This lesson follows an antibody Fv as its side chains are changed against an HMA domain-containing protein from Flavobacterium. The structures come from computation, and so do the outcomes: every shift in binding described here is a model's prediction, not a laboratory observation. HC and LC mark the binder's heavy and light chains, and residues are numbered sequentially along each chain, not by an antibody numbering scheme.

Target sequence: MKQTNPQILVFKTDITELCSNCEVAKKLNTHPLINEWSIDTEDKDNILRIVTTNIVPQQIIQLVTESGHYCSEL

Starting design, the first reference: VH: EVQLVESGGGLVQPGGSLRLSCAASGFNLRYNFIHWVRQAPGKGLEWVGWIFPAHDQTDYADSVKGRFTISADTSKNTAYLQMNSLRAEDTAVYYCARGPFPLEYWGQGTLVTVSS VL: DIQMTQSPSSLSASVGDRVTITCRASQDIRARLAWYQQKPGKAPKLLIYSADALKSGVPSRFSGSGSGTDFTLTISSLQPEDFATYYCQQYKSLRLTFGQGTKVEIK

Predicted structure:
Amino acid sequence: MKQTNPQILVFKTDITELCSNCEVAKKLNTHPLINEWSIDTEDKDNILRIVTTNIVPQQIIQLVTESGHYCSEL
Amino acid sequence: EVQLVESGGGLVQPGGSLRLSCAASGFNLRYNFIHWVRQAPGKGLEWVGWIFPAHDQTDYADSVKGRFTISADTSKNTAYLQMNSLRAEDTAVYYCARGPFPLEYWGQGTLVTVSS
Amino acid sequence: DIQMTQSPSSLSASVGDRVTITCRASQDIRARLAWYQQKPGKAPKLLIYSADALKSGVPSRFSGSGSGTDFTLTISSLQPEDFATYYCQQYKSLRLTFGQGTKVEIK
């Protein structure tokens, strides 16, 4: 198993509402490699913050875009 | 559209080797966990292993560790399952699927038969 | 590894019946649980993820519940196309494990 120091990843999104039952929230809440996440919808860029071990930003971009939202790394 | 297509299944004798391919399209294999899952005839689903090409990481079920190797060629967007020292109990349909969570996309499967 | 015990292993039911399948994990997996439907000769099809979230395009008669170690898949009114084998699967660990399956047959 590779070293598992926590990482913080940050993304610009178009997610303007938090929803406990929405697809993005459900997927992030049960992702085995995501420790924590939050979205700052008061920021003009709707900043998604991910605390994670052992993934790459492109996984998050893929998860969010396949759920119907814009996502790019900051 | 996301697709996974397995190939390379066939008949092989015990102790033999076989390599399966999982051709991916509609996403970049490099940034995804690709799992191999098998199903013996009339039996349930059994996880075999995974690869995460971006970190060159793999893991294997204990039943296959040391005999099976998962690899990827990201330039061809294809994952591989190299099976060595095959046994009769390895007879199964082999699927590749995209994870880590949940296994949303599956290939059609390829049959491996290990028999004298 | 996390063991998944599924019950029953098979059942017979009629169209219109309410069907309940249970799955127990050997340790707390929170809500990291998926349900799959498989028909003969086909790959498994994802129905439910995150224990209770319906995948897009799956009929609303399917529902999932549970958290921790005990989980349930319910089909509220069984339809002819629902005769299949159903599997639960944990993904708390990347070392994935499946229940042994429940075959739902026509009575």
């Amino acid at each position: 198993m590779k070293q598992t120091n926590p990482q913080i990843l940050v993304f610009k999104t178009d997610i303007t509402e938090l929803c406990s039952n929405c697809e993005v929230a459900k997927k992030l809440n049960t992702h085995p490699l995501i420790n924590e996440w939050s979205i700052d919808t008061e920021d003009k860029d709707n900043i998604l913050r991910i605390v994670t071990t052992n993934i790459v930003p492109q996984q998050i971009i893929q998860l969010v875009t396949e759920s119907g939202h814009y996502c790019s790394e900051l | 559209e996301v697709q996974l297509v397995e190939s390379g299944g066939g008949l092989v004798q015990p102790g033999g080797s076989l390599r399966l391919s999982c051709a991916a399209s509609g996403f970049n294999l490099r940034y995804n966990f690709i799992h191999w899952v098998r199903q013996a005839p009339g039996k349930g689903l059994e996880w075999v292993g995974w690869i995460f090409p971006a970190h060159d990481q793999t893991d294997y079920a204990d039943s296959v560790k040391g005999r099976f190797t998962i690899s990827a060629d990201t330039s061809k967007n294809t994952a591989y399952l190299q099976m060595n020292s095959l046994r009769a109990e390895d007879t199964a349909v082999y699927y590749c699927a995209r994870g880590p969570f949940p296994l949303e996309y599956w290939g059609q499967g390829t049959l491996v038969t290990v028999s004298s | 590894d996390i063991q998944m015990t599924q019950s029953p292993s098979s059942l017979s039911a009629s169209v219109g019946d309410r069907v309940t399948i249970t799955c127990r994990a050997s340790q707390d997996i929170r809500a990291r649980l998926a349900w799959y439907q498989q028909k003969p000769g086909k790959a498994p099809k994802l129905l439910i993820y995150s224990a209770d979230a319906l995948k897009s395009g799956v009929p609303s008669r399917f529902s999932g519940s549970g958290s921790g170690t005990d989980f349930t898949l319910t089909i509220s009114s069984l339809q002819p196309e629902d005769f299949a084998t159903y599997y639960c699967q944990q993904y708390k660990s990347l070392r994935l494990t499946f229940g042994q399956g429940t075959k739902v047959e026509i009575k």

The site on the target combines helical and loop surfaces. K26, K27, N29 and T30 lie in a helix that runs into the loop residues H31, P32 and L33. Nearby are N54 and V56 in another loop, and a second helix bearing Q58, Q59, Q62 and E66. The surface is therefore mixed: positive at the lysines, negative at E66, polar along the glutamines, and greasy around P32, L33 and V56.

In the starting model, HC R98 forms a salt bridge with target E66, while HC E104 and LC D52 pair with target K27 and K26. HC F33 and F101 and LC L94 cover the greasy loop, and HC F52 rests against V56 and Q59. LC R32, S50 and Y91 hydrogen-bond around T30.

Trial 1: HC N to Y at position 32, HC H to Q at position 55

The two substitutions, both in the heavy chain, are strongly disfavored by the calculation, so the reference stays as it is. In the reference, N32 in CDR-H1 hydrogen-bonds to target Q62, and H55 in CDR-H2 hydrogen-bonds to N54 while touching V56. The model places neither Y32 nor Q55 reliably. Perhaps the larger Y32 fits poorly where a small polar residue sat, but the pair cannot be separated.

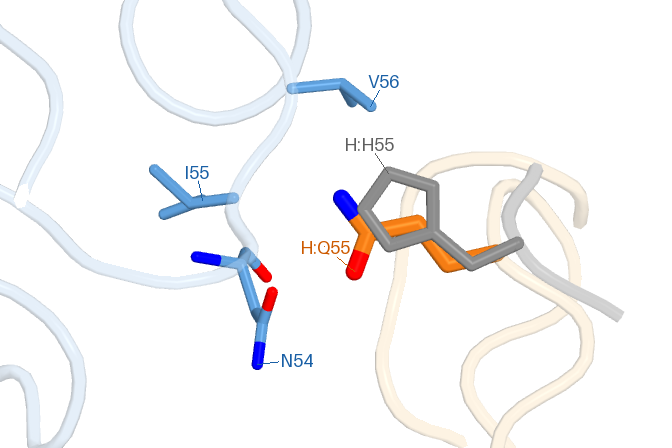
HC H to Q at position 55 beside target N54, I55 and V56, with the old side chain gray, the new one orange and the target blue. These views use one predicted model apiece and draw its polar contacts as dashes; the text goes by what most predictions agree on, which may be fewer bonds.

Trial 2: HC Q to E at position 57, HC P to D at position 100

Together, these heavy-chain substitutions outperform the reference in silico, and the design carrying both becomes the new reference. Q57 in CDR-H2 gives up its hydrogen bond to target N54, and E57 has only a slight contact with K2. In CDR-H3, P100 merely grazes the target, whereas D100 hydrogen-bonds to H31 and Q59. The new polar contacts of D100 may help, and a negative charge at E57 may suit nearby K2, but the trial does not divide the credit.

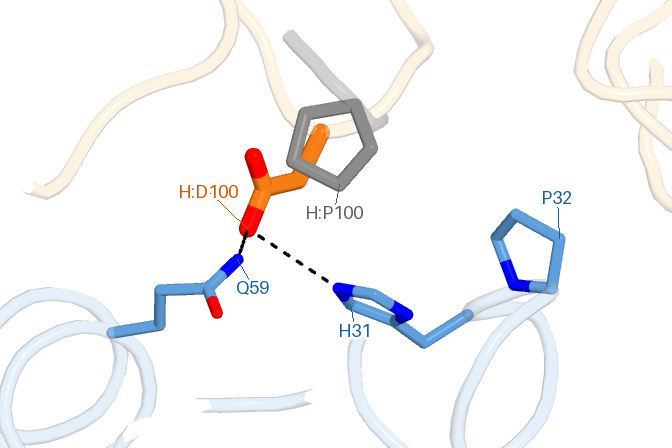
HC P to D at position 100, shown with target H31, P32 and Q59.

Trial 3: LC S to Q at position 50, LC D to Y at position 52

Predicted affinity falls sharply with this light-chain pair, and the reference is retained. In CDR-L2, S50 hydrogen-bonds to T30 and to the backbone of K26, while D52 forms a salt bridge with K26. Neither Q50 nor Y52 settles into a dependable modelled position. A likely factor is the loss of negative charge opposite K26, since tyrosine cannot replace aspartate's salt bridge, though the larger Q50 may also contribute.

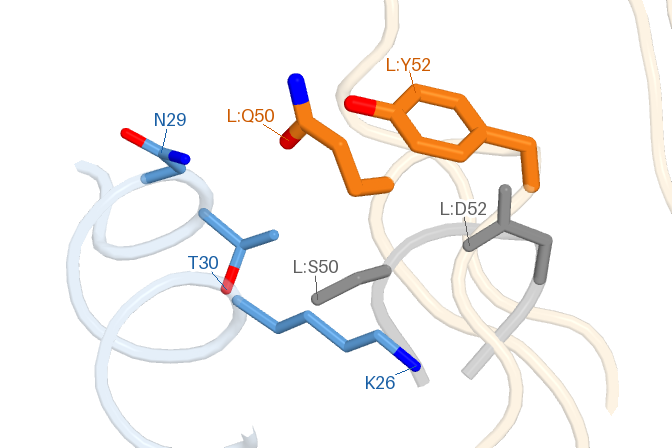
LC S to Q at position 50 and LC D to Y at position 52, near target K26, N29 and T30.

Trial 4: HC F to M at position 101, LC L to Y at position 94

This combination of one substitution per chain is computed to be highly unfavorable; the reference does not change. F101 in CDR-H3 rests on target P32, and L94 in CDR-L3 covers P32 and L33, so both edits fall on the same greasy patch. The model is unsure where M101 and Y94 go. The patch may depend on the original pairing of an aromatic ring with a compact aliphatic side chain, but which change does the damage is unknown.

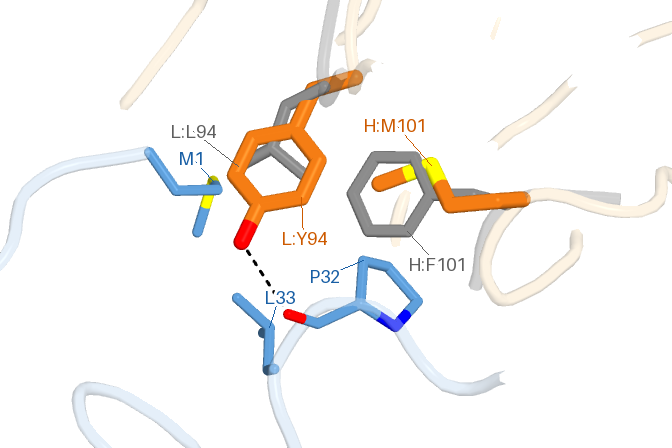
LC L to Y at position 94 and HC F to M at position 101, around target M1, P32 and L33.

Trial 5: HC F to Y at position 33

This single substitution is favored by the calculation, and Y33 enters the reference. The residue sits in CDR-H1, where F33 and Y33 alike lie against target L33. Tyrosine keeps the aromatic ring and adds a polar hydroxyl, yet no new contact is recorded for it, and D100 even loses its hydrogen bond to H31. The listed contacts therefore do not explain the predicted gain.

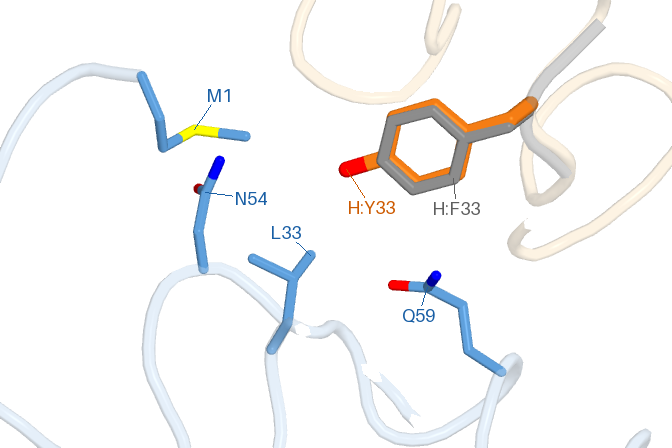
HC F to Y at position 33, with target M1, L33, N54 and Q59 drawn.

Trial 6: HC Y to W at position 31, LC R to Y at position 32

Predicted affinity is essentially unchanged by this pair, and the reference is kept. In CDR-H1, Y31 touches target Q58, and W31 reaches V56 as well. In CDR-L1, R32 gives up its hydrogen bonds to the backbone of T30 and H31, while Y32 spreads over T30, H31 and P32. Elsewhere, D100 loses its bond to Q59 and L94 its contact with L33. Gains and losses may roughly cancel, with aromatic surface standing in for the arginine's polar contacts.

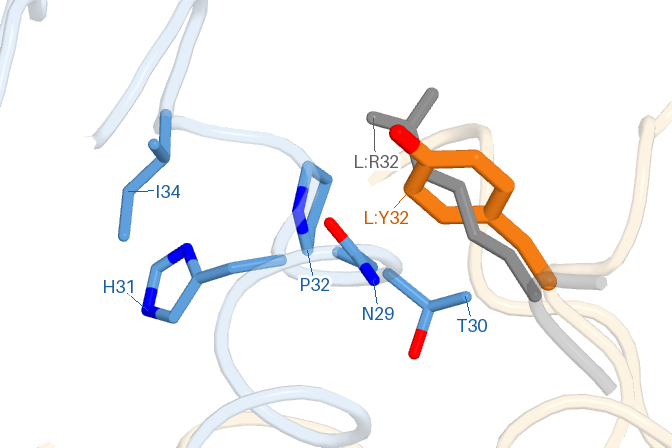
LC R to Y at position 32, against target N29, T30, H31, P32 and I34.

Trial 7: LC A to V at position 31

The calculation finds almost no difference for this CDR-L1 substitution, so A31 remains in the reference. Both A31 and V31 only brush target T30. Hydrogen bonds from D100 to H31 and from LC Y91 to T30 appear in the new model, but they bring no clear predicted benefit. A small increase in greasy bulk at the edge of the interface probably has little to work on.

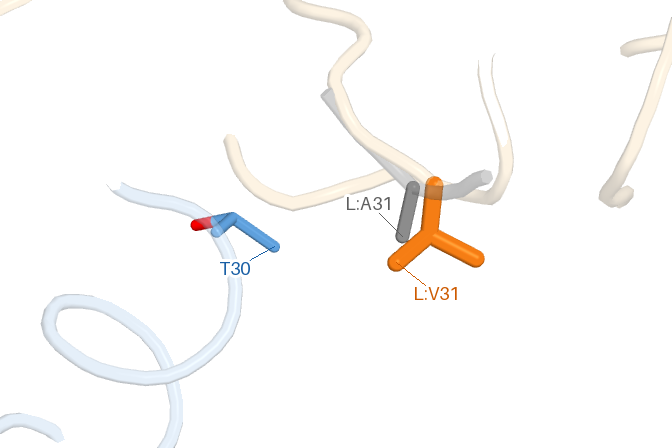
LC A to V at position 31, next to target T30.

Trial 8: HC Y to N at position 31, LC Y to L at position 91

The double substitution greatly underperforms the reference in silico and is not carried forward. N31 still touches target Q58, and L91 in CDR-L3 still lies against T30, just as the two tyrosines do. D100, however, loses its hydrogen bond to Q59. Both edits remove an aromatic ring, which may weaken the interface at either place, but the surviving contacts do not account for so large a predicted drop.

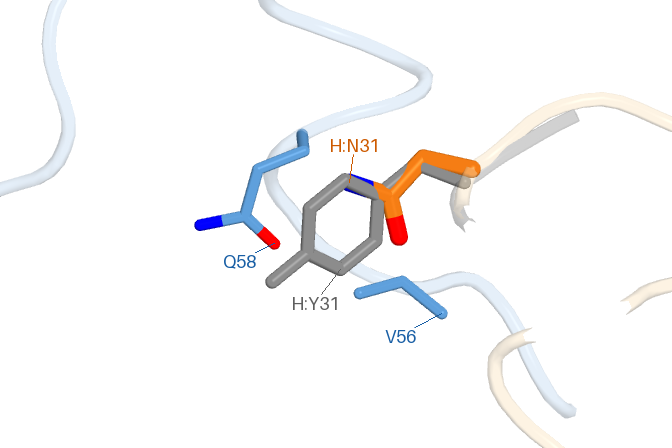
HC Y to N at position 31, facing target V56 and Q58.

Trial 9: HC P to L at position 102, LC R to H at position 32

With these two substitutions, one in each chain, predicted affinity rises, and the pair defines the new reference. P102 in CDR-H3 has no steady contact with the target; L102 makes a light one with K27. H32 drops R32's hydrogen bonds to the backbone of T30 and H31 but still rests on T30. Meanwhile F101 reaches L33, D100 bonds to H31, and LC Y91 bonds to T30. The improvement may come from this wider rearrangement, and neither edit can claim it alone.

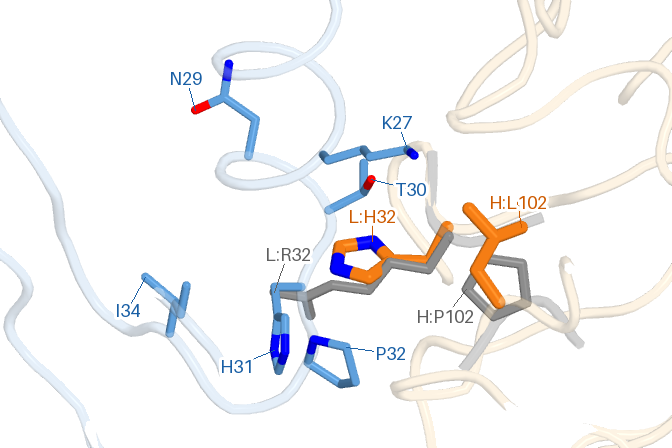
LC R to H at position 32 and HC P to L at position 102, with target K27, N29, T30, H31, P32 and I34.

Trial 10: HC R to F at position 98, HC L to A at position 102

These CDR-H3 substitutions are expected to reduce affinity severely, and the reference stands. R98 forms a salt bridge with target E66, and L102 lightly touches K27. Neither F98 nor A102 is positioned with confidence. Phenylalanine carries no charge to answer E66, which plausibly explains much of the loss, although trimming L102 to alanine may add to it.

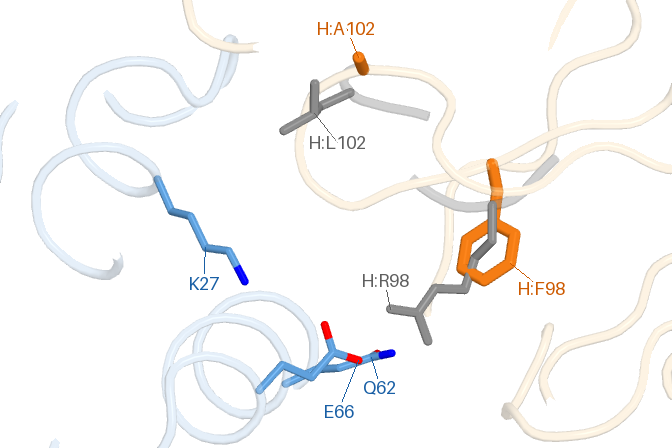
HC R to F at position 98 and HC L to A at position 102, close to target K27, Q62 and E66.

Trial 11: HC F to V at position 101

Valine at this CDR-H3 position is computed to be strongly unfavorable, so F101 stays. The phenylalanine covers both P32 and L33 of the target; V101 keeps P32 and loses L33. LC S50 also loses its packing against T30. The smaller side chain probably leaves part of the greasy patch uncovered.

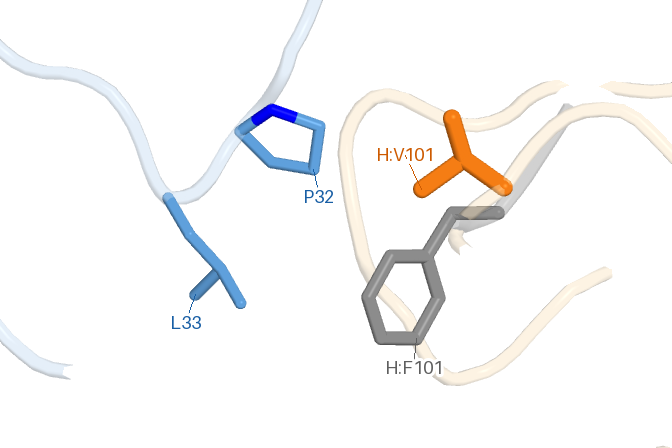
HC F to V at position 101, over target P32 and L33.

Trial 12: LC K to S at position 92

Swapping lysine for serine here leaves predicted affinity about level, and the reference keeps K92. In CDR-L3, both side chains have only a marginal contact with target P32. With so little touching the target, losing the lysine's length and charge seems to matter little.

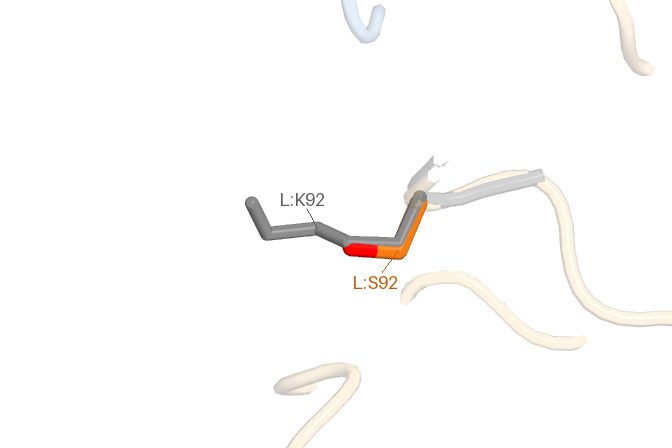
LC K to S at position 92, where no target residue lies close enough to be drawn.

Trial 13: HC F to Y at position 101

Tyrosine in place of phenylalanine underperforms the reference in silico, so F101 is retained. Y101 gains a hydrogen bond to the backbone of target K27 and touches T30, H31 and P32, but F101's contact with L33 disappears. LC S50 also loses its packing against K26. The added polar group appears not to repay the lost greasy contact.

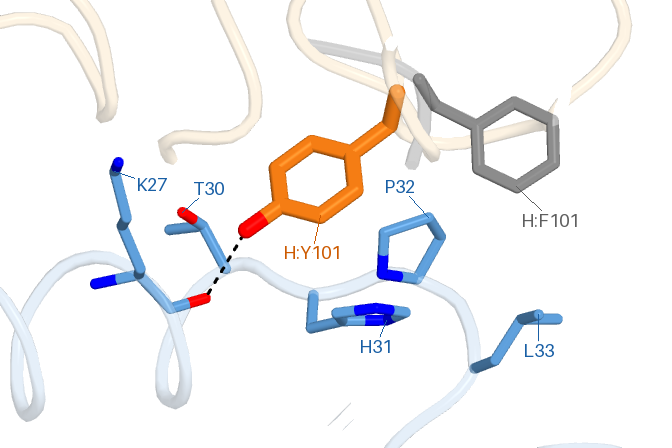
HC F to Y at position 101, among target K27, T30, H31, P32 and L33.

Trial 14: HC Y to W at position 31

Tested alone, this CDR-H1 substitution makes no appreciable difference to predicted affinity, and Y31 is kept. Y31 touches target Q58; W31 touches Q58 and V56. One large aromatic residue replaces another, and the extra contact with V56 brings no evident predicted advantage.

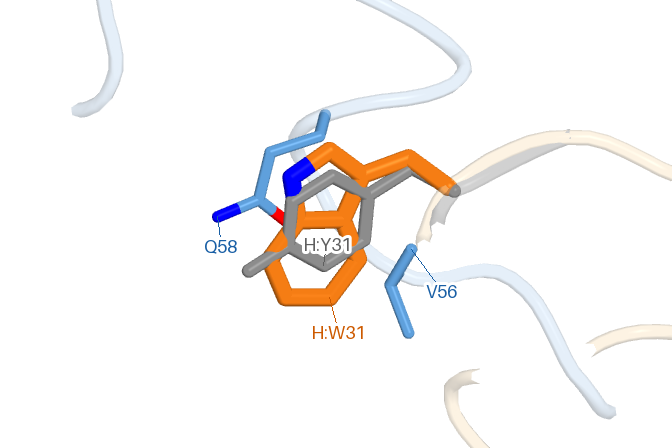
HC Y to W at position 31, beside target V56 and Q58.

Trial 15: HC L to Y at position 102

The calculation disfavors tyrosine at this CDR-H3 position, and L102 remains in the reference. Both residues touch target K27 only lightly, so the direct contact says little. The differences lie nearby: D100 loses its hydrogen bond to Q59, and F101 loses L33. The bulkier, more polar tyrosine may disturb its neighbors in the loop.

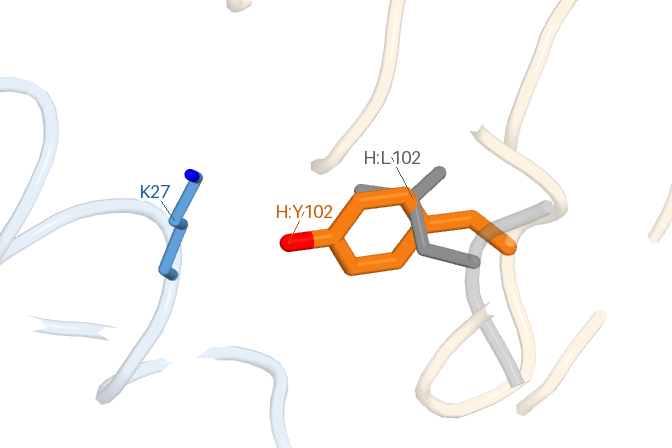
HC L to Y at position 102, near target K27.

Trial 16: HC R to H at position 98

Histidine here is expected to reduce affinity greatly, and R98 is retained. The arginine's salt bridge with target E66 is the contact at stake, and the model finds no trustworthy placement for H98. Histidine is shorter and often uncharged near neutral pH, so it is probably a poor partner for E66.

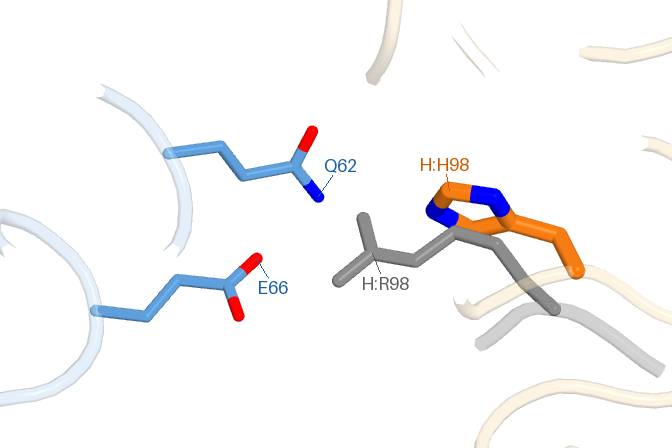
HC R to H at position 98, with target Q62 and E66.

The best design overall is the reference set in trial 9. It combines HC Y33, E57, D100 and L102 with LC H32, and it is predicted to bind far better than the starting design. In its final model, E57 hydrogen-bonds to target N54, and D100 to H31 and Q59.

Final design: VH: EVQLVESGGGLVQPGGSLRLSCAASGFNLRYNYIHWVRQAPGKGLEWVGWIFPAHDETDYADSVKGRFTISADTSKNTAYLQMNSLRAEDTAVYYCARGDFLLEYWGQGTLVTVSS VL: DIQMTQSPSSLSASVGDRVTITCRASQDIRAHLAWYQQKPGKAPKLLIYSADALKSGVPSRFSGSGSGTDFTLTISSLQPEDFATYYCQQYKSLRLTFGQGTKVEIK

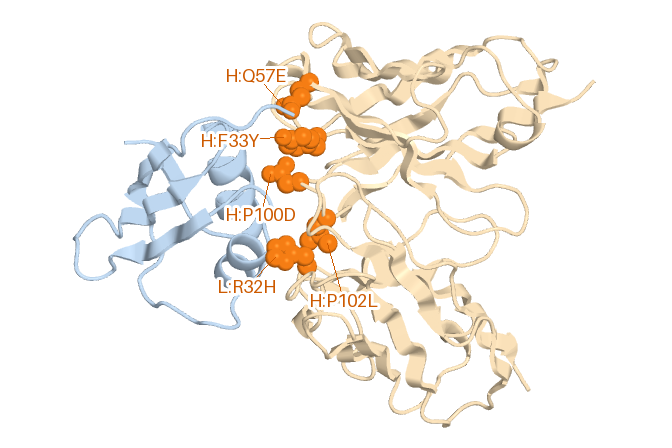
The whole final complex, with the target pale blue, the binder pale orange and the side chains that differ from the start as orange spheres.

What this target wants from a binder

The predictions most clearly favor a long, positively charged side chain at HC 98, facing E66. Histidine fails there on its own, and phenylalanine fails alongside a second edit. They also favor phenylalanine at HC 101, over P32 and L33: valine and tyrosine each do worse alone, and methionine does badly in a pair.

At HC 33, tyrosine is preferred to phenylalanine, for reasons the contacts do not show. HC 31 accepts tyrosine or tryptophan equally well; asparagine there appears only in a failed pair, so the need for an aromatic is likely but unproven. At HC 102, leucine is preferred to tyrosine, while its advantage over proline was seen only together with LC H32.

Acidic residues at HC 57 and HC 100 are favored as a pair. Around K26, the predictions support keeping small, polar S50 and negative D52 in the light chain, and avoiding larger, uncharged replacements at both. HC N32 and H55 are likewise best left together, since their joint replacement fails. LC L94 deserves similar caution, having been changed only alongside HC F101.

LC 31 and LC 92, at the rim, tolerate the changes tried and offer little predicted gain. The broad lesson is to match charge at E66 and K26, keep the greasy loop well covered, and avoid giving up either for a new contact elsewhere.